Nanobody design against holo-[acyl-carrier-protein] synthase

A tryptophan stands in a loop beside an otherwise helical binding site on holo-[acyl-carrier-protein] synthase, here from an unclassified gammaproteobacterium. The binder is a 120-residue nanobody. All structures and binding outcomes below are computed predictions, and none has been measured.

Target sequence, possibly a single domain: MIYGIGSDIVKISRIKKIFDIYSDNFAIRILLKEELIKFYESNNKVRFLAMRFAAKEAIVKAMGTGLSKGIWLKDIGIDQDDKGKPFVIFSDKGMKIKESLGIGSSYISLSDDDGLVVAFSVLMSLGKR

Starting nanobody: QVQLQESGGGLVQAGGSLRLSCAASGRTLSDFDVAWFRQTPGKEREFVAAIGSSGSRPLYADSVKGRLTISRGNAKNTVSLQMNVLKPDDTAVYYCAAWEADEPLPIVYWGQGTQVTVSS

Here is the predicted structure of the unmutated complex.
């Protein structure tokens, strides 16, 4: 059973403007430590950040909690398998919140074209809920 | 509100070792994620290693795995970077940075940097 869905669209140019001002500080603020390694290895740091920002926003929307529930962009991460397919990871805090909400499997899909990034997330309920 | 001071840099021959330290004043580092970065003039800053506030496993860049070890000295309010089997490519200014682990938009504090020079 689907717990929730979420989507987000991000202009890469918007992320470029932020990165031009704050550089590493922006990346540190929104990325999990595991993602920072990948960010510094990336050939296109602005696109990397735009993809992550859109994905994290989509997942937060799919969780359906307001800011009062305590989950933030830096509690949600995106990693890739050996074929480059994205999958969702969580901080220790993010994982506890995910479990308390009864969220099981988490899915993310990303696409970019013409300076825009689209992210789409599906979160499954744990068990038959 | 937090001041970071790096120490332990210097000149060392290839294959040698150095131990860098990042000391904090103003607040304890126990609530902070801490990372080491390095930069050579004219190049982008490079991630080296990070250690989480909650005792999570340290993270390392591929270029330094097996040679560098990050650790906490909470009693001394420090984070250290043990650097072994140093190579000329490790020559850089090394910076520590720290930010509060549980803040959604944390302030990032940077040290002043310490020079590491590895000669052949």
């Amino acid at each position: 059973m689907i717990y929730g869905i979420g989507s987000d669209i991000v202009k890469i140019s918007r992320i470029k403007k932020i990165f031009d001002i704050y550089s590493d500080n922006f990346a540190i603020r929104i990325l999990l430590k595991e993602e920072l390694i990948k960010f510094y290895e990336s050939n296109n740091k602005v696109r990397f950040l735009a993809m992550r920002f859109a994905a994290k926003e989509a997942i937060v929307k799919a969780m359906g909690t307001g800011l009062s529930k305590g989950i933030w962009l830096k509690d949600i991460g995106i990693d890739q398998d050996d074929k480059g397919k994205p999958f969702v990871i969580f901080s220790d805090k993010g994982m506890k919140i995910k479990e308390s909400l009864g969220i099981g499997s988490s899915y993310i899909s990303l696409s970019d074209d013409d300076g825009l990034v689209v992210a789409f997330s599906v979160l499954m309920s744990l068990g038959k809920r | 509100q937090v001041q970071l001071q790096e120490s332990g840099g210097g000149l060392v021959q290839a294959g040698g070792s150095l131990r860098l330290s990042c000391a904090a004043s103003g607040r304890t580092l126990s609530d902070f994620d801490v990372a080491w970065f390095r930069q050579t003039p004219g190049k982008e800053r490079e991630f080296v290693a990070a250690i989480g506030s909650s005792g999570s496993r340290p993270l390392y860049a591929d270029s330094v795995k097996g040679r560098l070890t990050i650790s906490r000295g909470n009693a001394k309010n420090t984070v250290s970077l043990q650097m072994n089997v140093l190579k000329p490519d490790d020559t850089a200014v090394y910076y520590c940075a720290a930010w509060e682990a549980d803040e959604p938009l944390p302030i990032v504090y940077w040290g002043q940097g310490t020079q590491v020079t590895v000669s052949s």

Numbering runs sequentially along each chain, not by an antibody scheme. At the start, the nanobody's CDR3 lies along the target's Asn25, Ile28, Arg29 and Trp72, while its framework residues Phe37 and Phe47 meet the target's Tyr40. Every edit is made to the nanobody, and each design is compared with the baseline, the best design so far.

1. Phenylalanine in place of Leu59, in CDR2, decreases predicted affinity sharply. The leucine rests against the target's Lys33, Glu34 and Ile37, whereas the variant finds no reliable binding position. A rigid ring may fit this helical surface less well than a branched aliphatic chain.

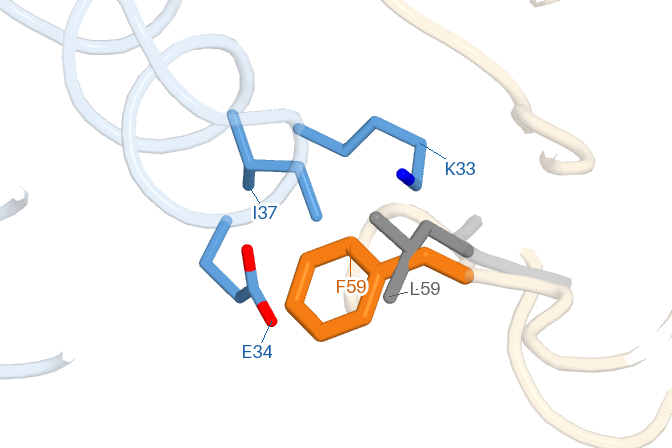
Phenylalanine in place of Leu59 near the target's Lys33, Glu34 and Ile37, with the old side chain gray, the new one orange and target residues blue. In every panel, a dashed line is a polar contact in that particular model; some don't hold up in repeat predictions, and the text doesn't count them.

2. With glutamine in place of Leu59 and tyrosine in place of CDR3's Pro106, computed binding goes down. The proline lies against the target's Arg29 and hydrogen-bonds to it through the backbone. The variant cannot be placed with confidence, and neither edit can be blamed alone.

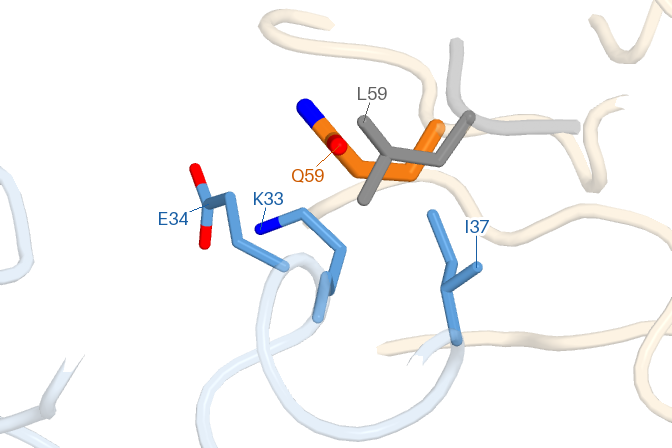
Glutamine in place of Leu59, with the target's Lys33, Glu34 and Ile37.

3. Proline in place of Glu100 and glycine in place of Glu103, both in CDR3, leave predicted affinity about unchanged. Position 100 only grazes the target's Lys74 either way, and Gly103 brushes the target's Trp72 where the glutamate had no lasting contact. The nanobody's Asp102 gains a salt bridge to the target's Lys93, without net benefit. The edits are not kept.

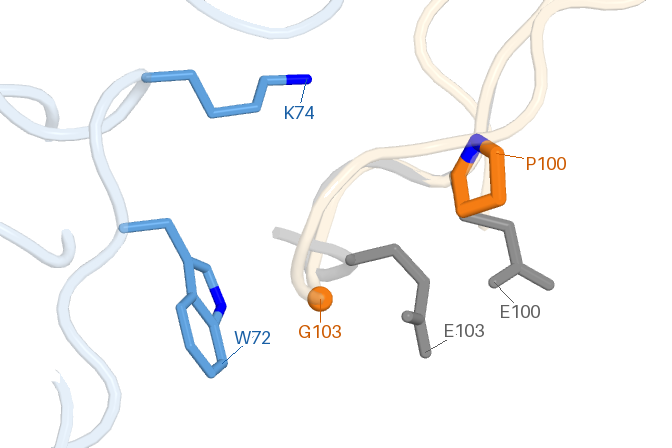
Proline in place of Glu100 and glycine in place of Glu103, with the target's Trp72 and Lys74.

4. Glutamate in place of CDR2's Ala50, with glutamine in place of Glu103, scores far below the baseline. The alanine just reaches the target's Lys33, and the variant has no dependable pose. An acid might seem a natural partner for that lysine, but there may be too little room here.

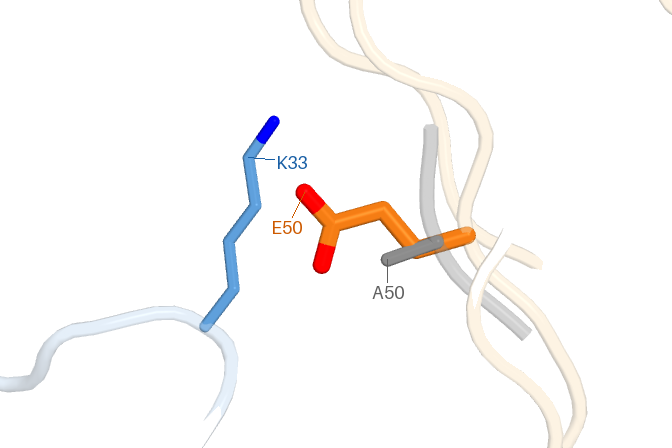
Glutamate in place of Ala50, beside the target's Lys33.

5. Methionine in place of Leu59, with aspartate in place of Glu103, is computed to be unfavorable. The model no longer settles on a binding position. Since Glu103 has no stable target contact, disturbing the leucine's fit against the target's helix is the likelier cause.

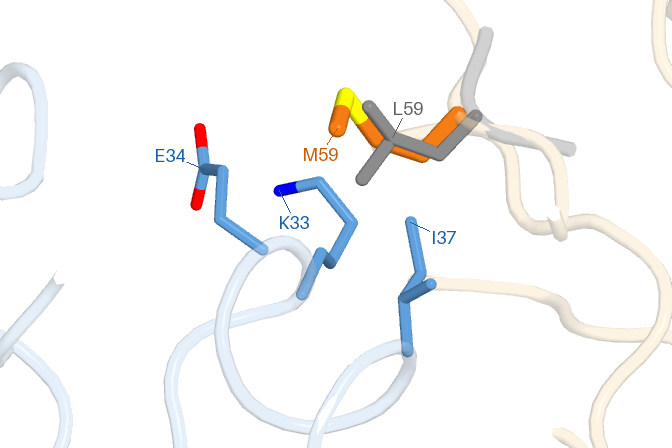
Methionine in place of Leu59, with the target's Lys33, Glu34 and Ile37.

6. Tyrosine in place of Pro104, in CDR3, increases predicted affinity. The proline touches the target's Trp72, yet the tyrosine holds no consistent contact in this model, so the contacts do not explain the gain. Removing a proline may let the loop settle differently. Tyr104 enters the baseline.

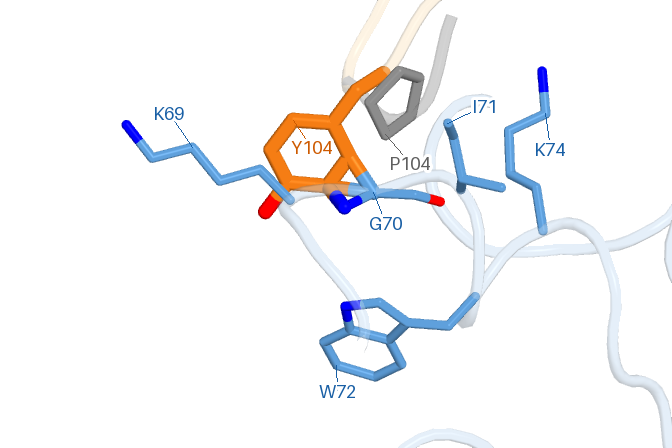
Tyrosine in place of Pro104, beside the target's loop from Lys69 to Trp72 and its Lys74.

7. With leucine in place of Pro106, computed binding goes down steeply. No trustworthy pose remains to preserve the proline's packing and backbone hydrogen bond with the target's Arg29. With its present neighbors, the loop may depend on proline's rigidity.

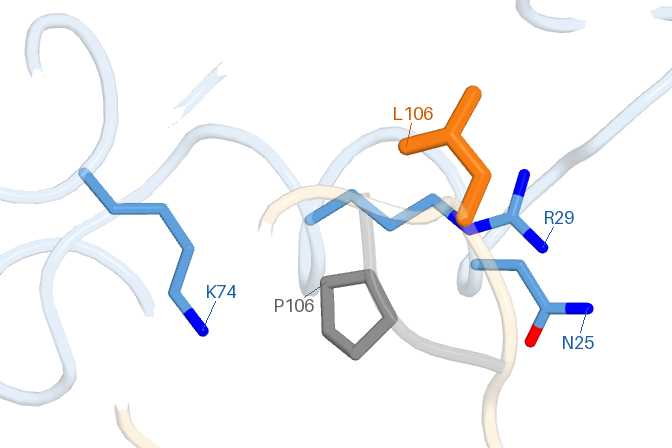
Leucine in place of Pro106, overlaid on the earlier pose, with the target's Asn25, Arg29 and Lys74.

8. Histidine in place of Leu59 scores well below the baseline. It meets the same target residues as the leucine, Lys33, Glu34 and Ile37, so the contacts alone do not account for the drop. A polar ring may be a poorer partner for the isoleucine.

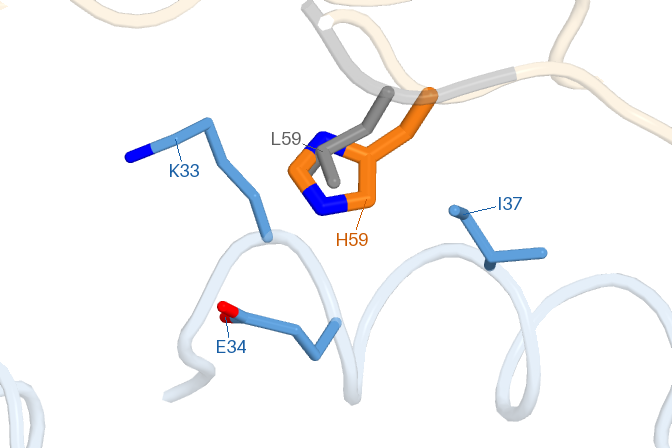
Histidine in place of Leu59, with the target's Lys33, Glu34 and Ile37.

9. Combining histidine in place of Leu59 with leucine in place of Pro106 is computed to be strongly unfavorable. The variant's position on the target is uncertain. Each edit lowers predicted affinity alone, and neither compensates for the other.

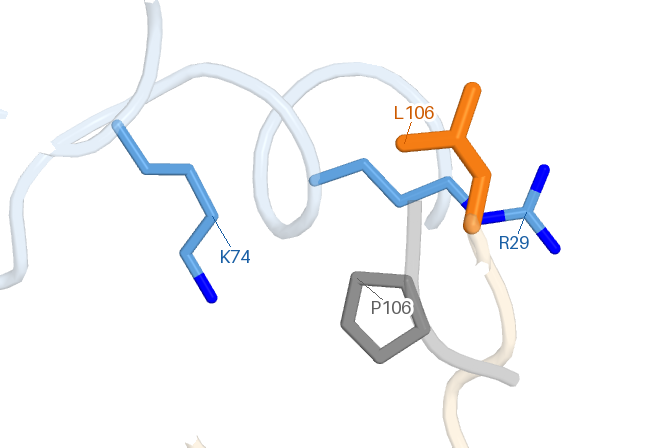
Leucine in place of Pro106, overlaid on the earlier pose, with the target's Arg29 and Lys74.

10. Asparagine in place of Leu105, together with leucine in place of Pro106, makes computed binding go up. Leu105 merely leans on the target's Arg29, while Asn105 hydrogen-bonds to it, and Leu106 now reaches the target's Tyr22 and Phe26 as well as that arginine. The nanobody's Trp99 leaves the target's Leu36 for Arg29, and its Glu100 adds a backbone hydrogen bond to Arg29. Its Phe37 gains the target's Ile28, though its Asp33 loses a salt bridge to the target's Lys33. Since Leu106 alone scores poorly in design 7, the asparagine probably supports a loop shape that lets the leucine reach the aromatic patch. Both edits carry forward.

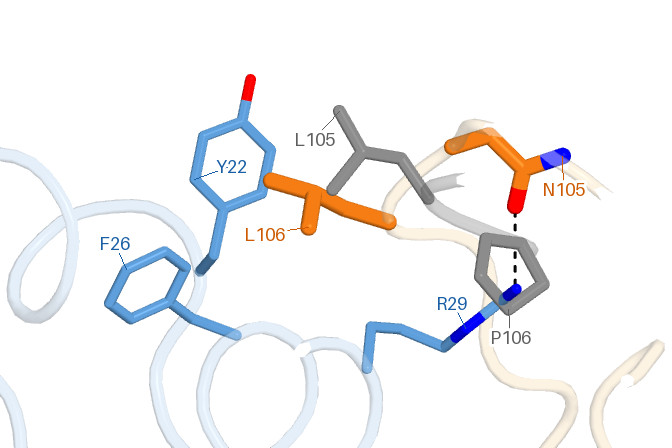
Asparagine in place of Leu105 and leucine in place of Pro106, with the old binder overlaid on the new pose and the target's Tyr22, Phe26 and Arg29.

11. Predicted affinity decreases greatly with glutamine in place of Leu106 and tryptophan in place of Ile107. The leucine covers the target's Tyr22 and Phe26, the isoleucine's backbone bonds to the target's Arg29, and the variant has no convincing pose. A polar amide may suit the aromatic patch poorly, or the bulky indole may distort the loop.

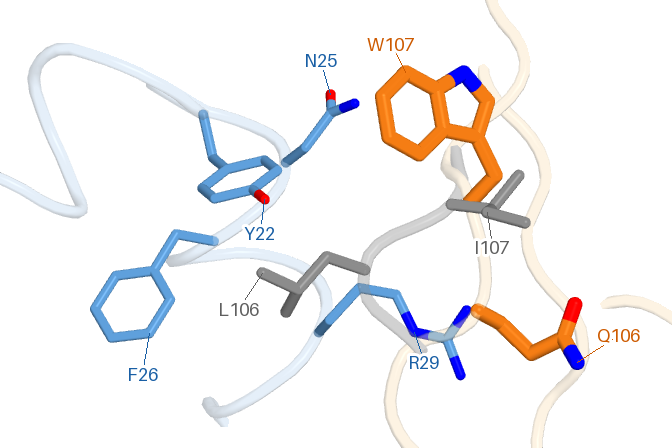
Glutamine in place of Leu106 and tryptophan in place of Ile107, overlaid on the earlier pose, with the target's Tyr22, Asn25, Phe26 and Arg29.

12. Aspartate in place of CDR2's Gly52, with histidine in place of Leu59, scores above the baseline. The glycine has no regular partner, but Asp52 forms a salt bridge with the target's Lys33. His59 also lies against that lysine, giving up the leucine's contact with the target's Glu34. The nanobody's Asp33 regains its bridge to the lysine, and its Trp99 joins in contacting it. Given design 8, the added charge is the likelier source of the gain, although the baseline has changed since then and neither edit is isolated here. Both are kept.

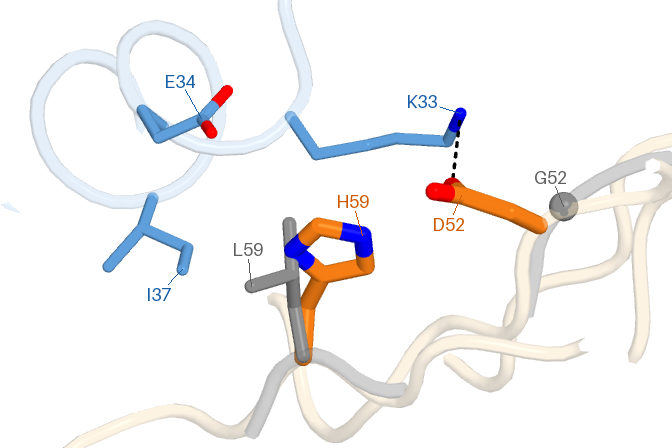
Aspartate in place of Gly52 and histidine in place of Leu59, with the target's Lys33, Glu34 and Ile37.

13. Proline in place of Asp52 and arginine in place of Tyr104 are computed to be highly unfavorable. Pro52 touches the target's Lys33 but cannot form the salt bridge, and the nanobody's Trp99 loses that lysine. Tyr104 by now rests on the target's Trp72. Arg104 keeps this contact and hydrogen-bonds to the backbone of the target's Leu67, Ser68 and Ile71, while the nanobody's Ser56 bonds to the target's Asp92. These additions apparently cannot repay the lost charge pair or aromatic ring.

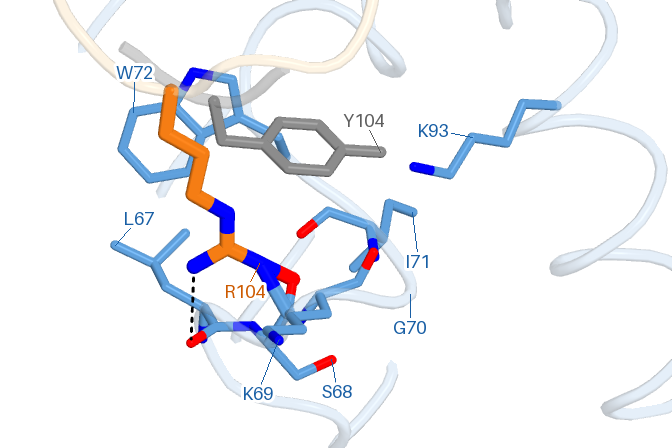
Arginine in place of Tyr104, with the target's stretch from Leu67 to Trp72 and its Lys93.

14. Computed binding goes down with tyrosine in place of Glu103 and valine in place of Tyr104. Position 103 keeps its backbone hydrogen bond to the target's Arg29, and position 104 still meets the target's Trp72. The partners are unchanged, so the cause is unclear, though valine offers the indole less surface.

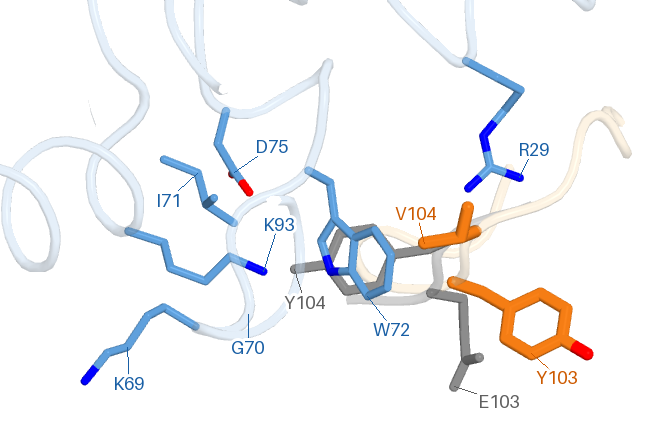
Tyrosine in place of Glu103 and valine in place of Tyr104, with target residues including Arg29 and Trp72.

15. Asparagine in place of Tyr104, with proline in place of Ile107, scores far below the baseline. Asn104 stays on the target's Trp72 and gains a backbone hydrogen bond to the target's Arg29, but Pro107 loses the isoleucine's bond to that arginine. The nanobody's Phe47, Ala50 and Trp99 also lose the target's Leu36, Lys33 and Arg29, respectively. Proline's constrained backbone may shift the loop and loosen the wider interface.

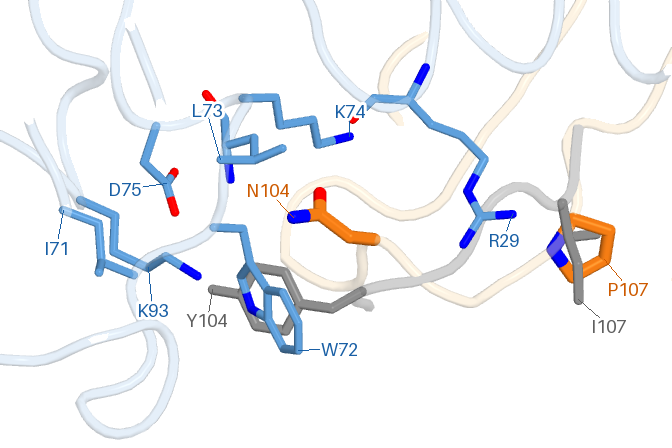
Asparagine in place of Tyr104 and proline in place of Ile107, with target residues including Arg29, Trp72 and Lys74.

16. Aspartate in place of Asn105 and proline in place of Leu106 decrease predicted affinity markedly. Asp105 trades the asparagine's hydrogen bonds for a salt bridge with the target's Arg29, and Pro106 no longer reaches the target's Tyr22 and Phe26. The nanobody's Trp99 and Glu100 lose the arginine too, and its Ala50 loses the target's Lys33. A charge pair seems a poor exchange for this network and the hydrophobic contact.

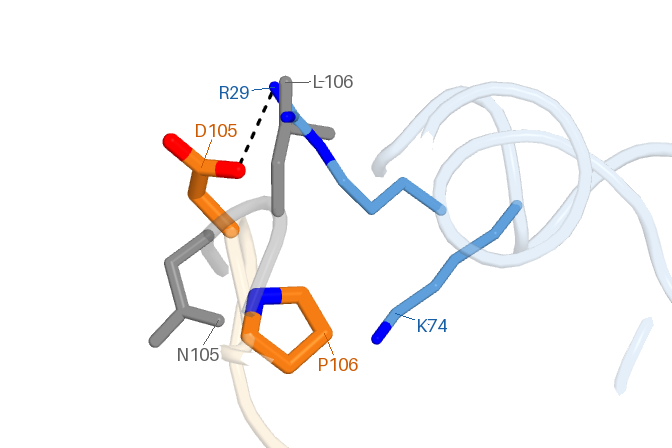
Aspartate in place of Asn105 and proline in place of Leu106, with the old binder overlaid on the new pose and the target's Arg29 and Lys74.

17. With glutamate in place of Asp52 and leucine in place of Asn105, computed binding goes down heavily. The longer acid touches the target's Lys33 without forming the salt bridge and comes near the target's like-charged Asp92. Leu105 retains the backbone hydrogen bond to the target's Arg29, but its side chain cannot make one. The nanobody's Ala50 loses Lys33, and a new bridge from its Arg57 to the target's Glu34 does not make up the difference. Either edit could be responsible.

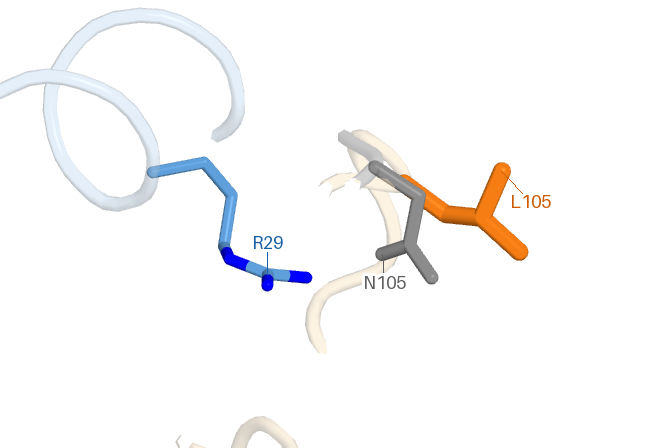
Leucine in place of Asn105, beside the target's Arg29.

18. Aspartate in place of Ile107, with serine in place of Val108, scores much lower than the baseline. The isoleucine's backbone bonds to the target's Arg29, and the valine nestles against the target's Asn25, Ile28 and Arg29. The variant cannot be positioned reliably, plausibly because this end of CDR3 needs nonpolar side chains.

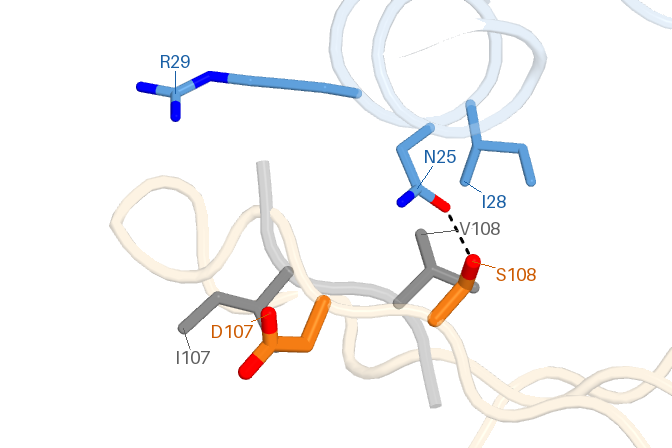
Aspartate in place of Ile107 and serine in place of Val108, with the target's Asn25, Ile28 and Arg29.

Design 12 is the best overall, with a confidently modelled interface and predicted affinity far above the start. It carries Asp52, His59, Tyr104, Asn105 and Leu106.

Final nanobody: QVQLQESGGGLVQAGGSLRLSCAASGRTLSDFDVAWFRQTPGKEREFVAAIDSSGSRPHYADSVKGRLTISRGNAKNTVSLQMNVLKPDDTAVYYCAAWEADEYNLIVYWGQGTQVTVSS

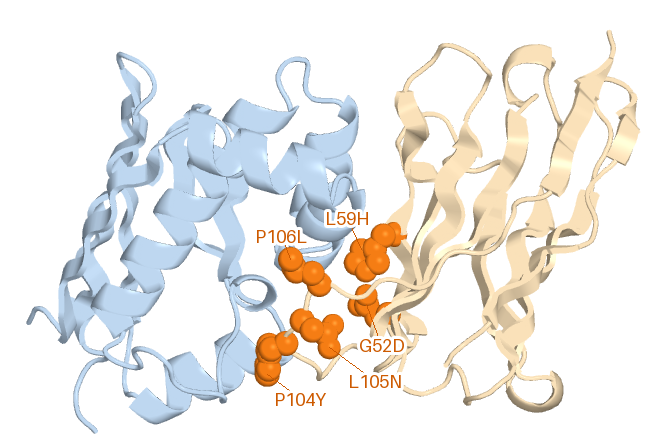
The final complex, with the target pale blue, the nanobody pale orange and side chains that differ from the start as orange spheres.

The predictions favor a CDR3 that wraps the target's Arg29, using the backbone at nanobody positions 100, 103, 105 and 107 and a neutral amide at 105. Paired with that asparagine, leucine at 106 covers the target's Tyr22 and Phe26. Tyrosine is the preferred residue at 104, beside the target's Trp72. At the target's Lys33, the models favor short acids at nanobody positions 33 and 52, with Ala50 and His59 alongside.

The nanobody's Phe37, Phe47, Trp99, Val108 and Trp110 supply nonpolar cover for the target's Ile28, Leu36, Ile37 and Tyr40, while its Glu44 and Arg45 pair with the target's Lys45 and Asp24. Of these nanobody residues, only Val108 is varied. The nanobody's Asp62 remains near the target's Glu41, an untested like-charge pairing.

The predictions disfavor designs with glutamate at 50 or 52, proline at 52 or 107, polar replacements across 106 to 108, or aspartate at 105, though all of these appear only in paired edits. They also disfavor Leu106 without Asn105, and replacing Leu59 in designs that lack Asp52.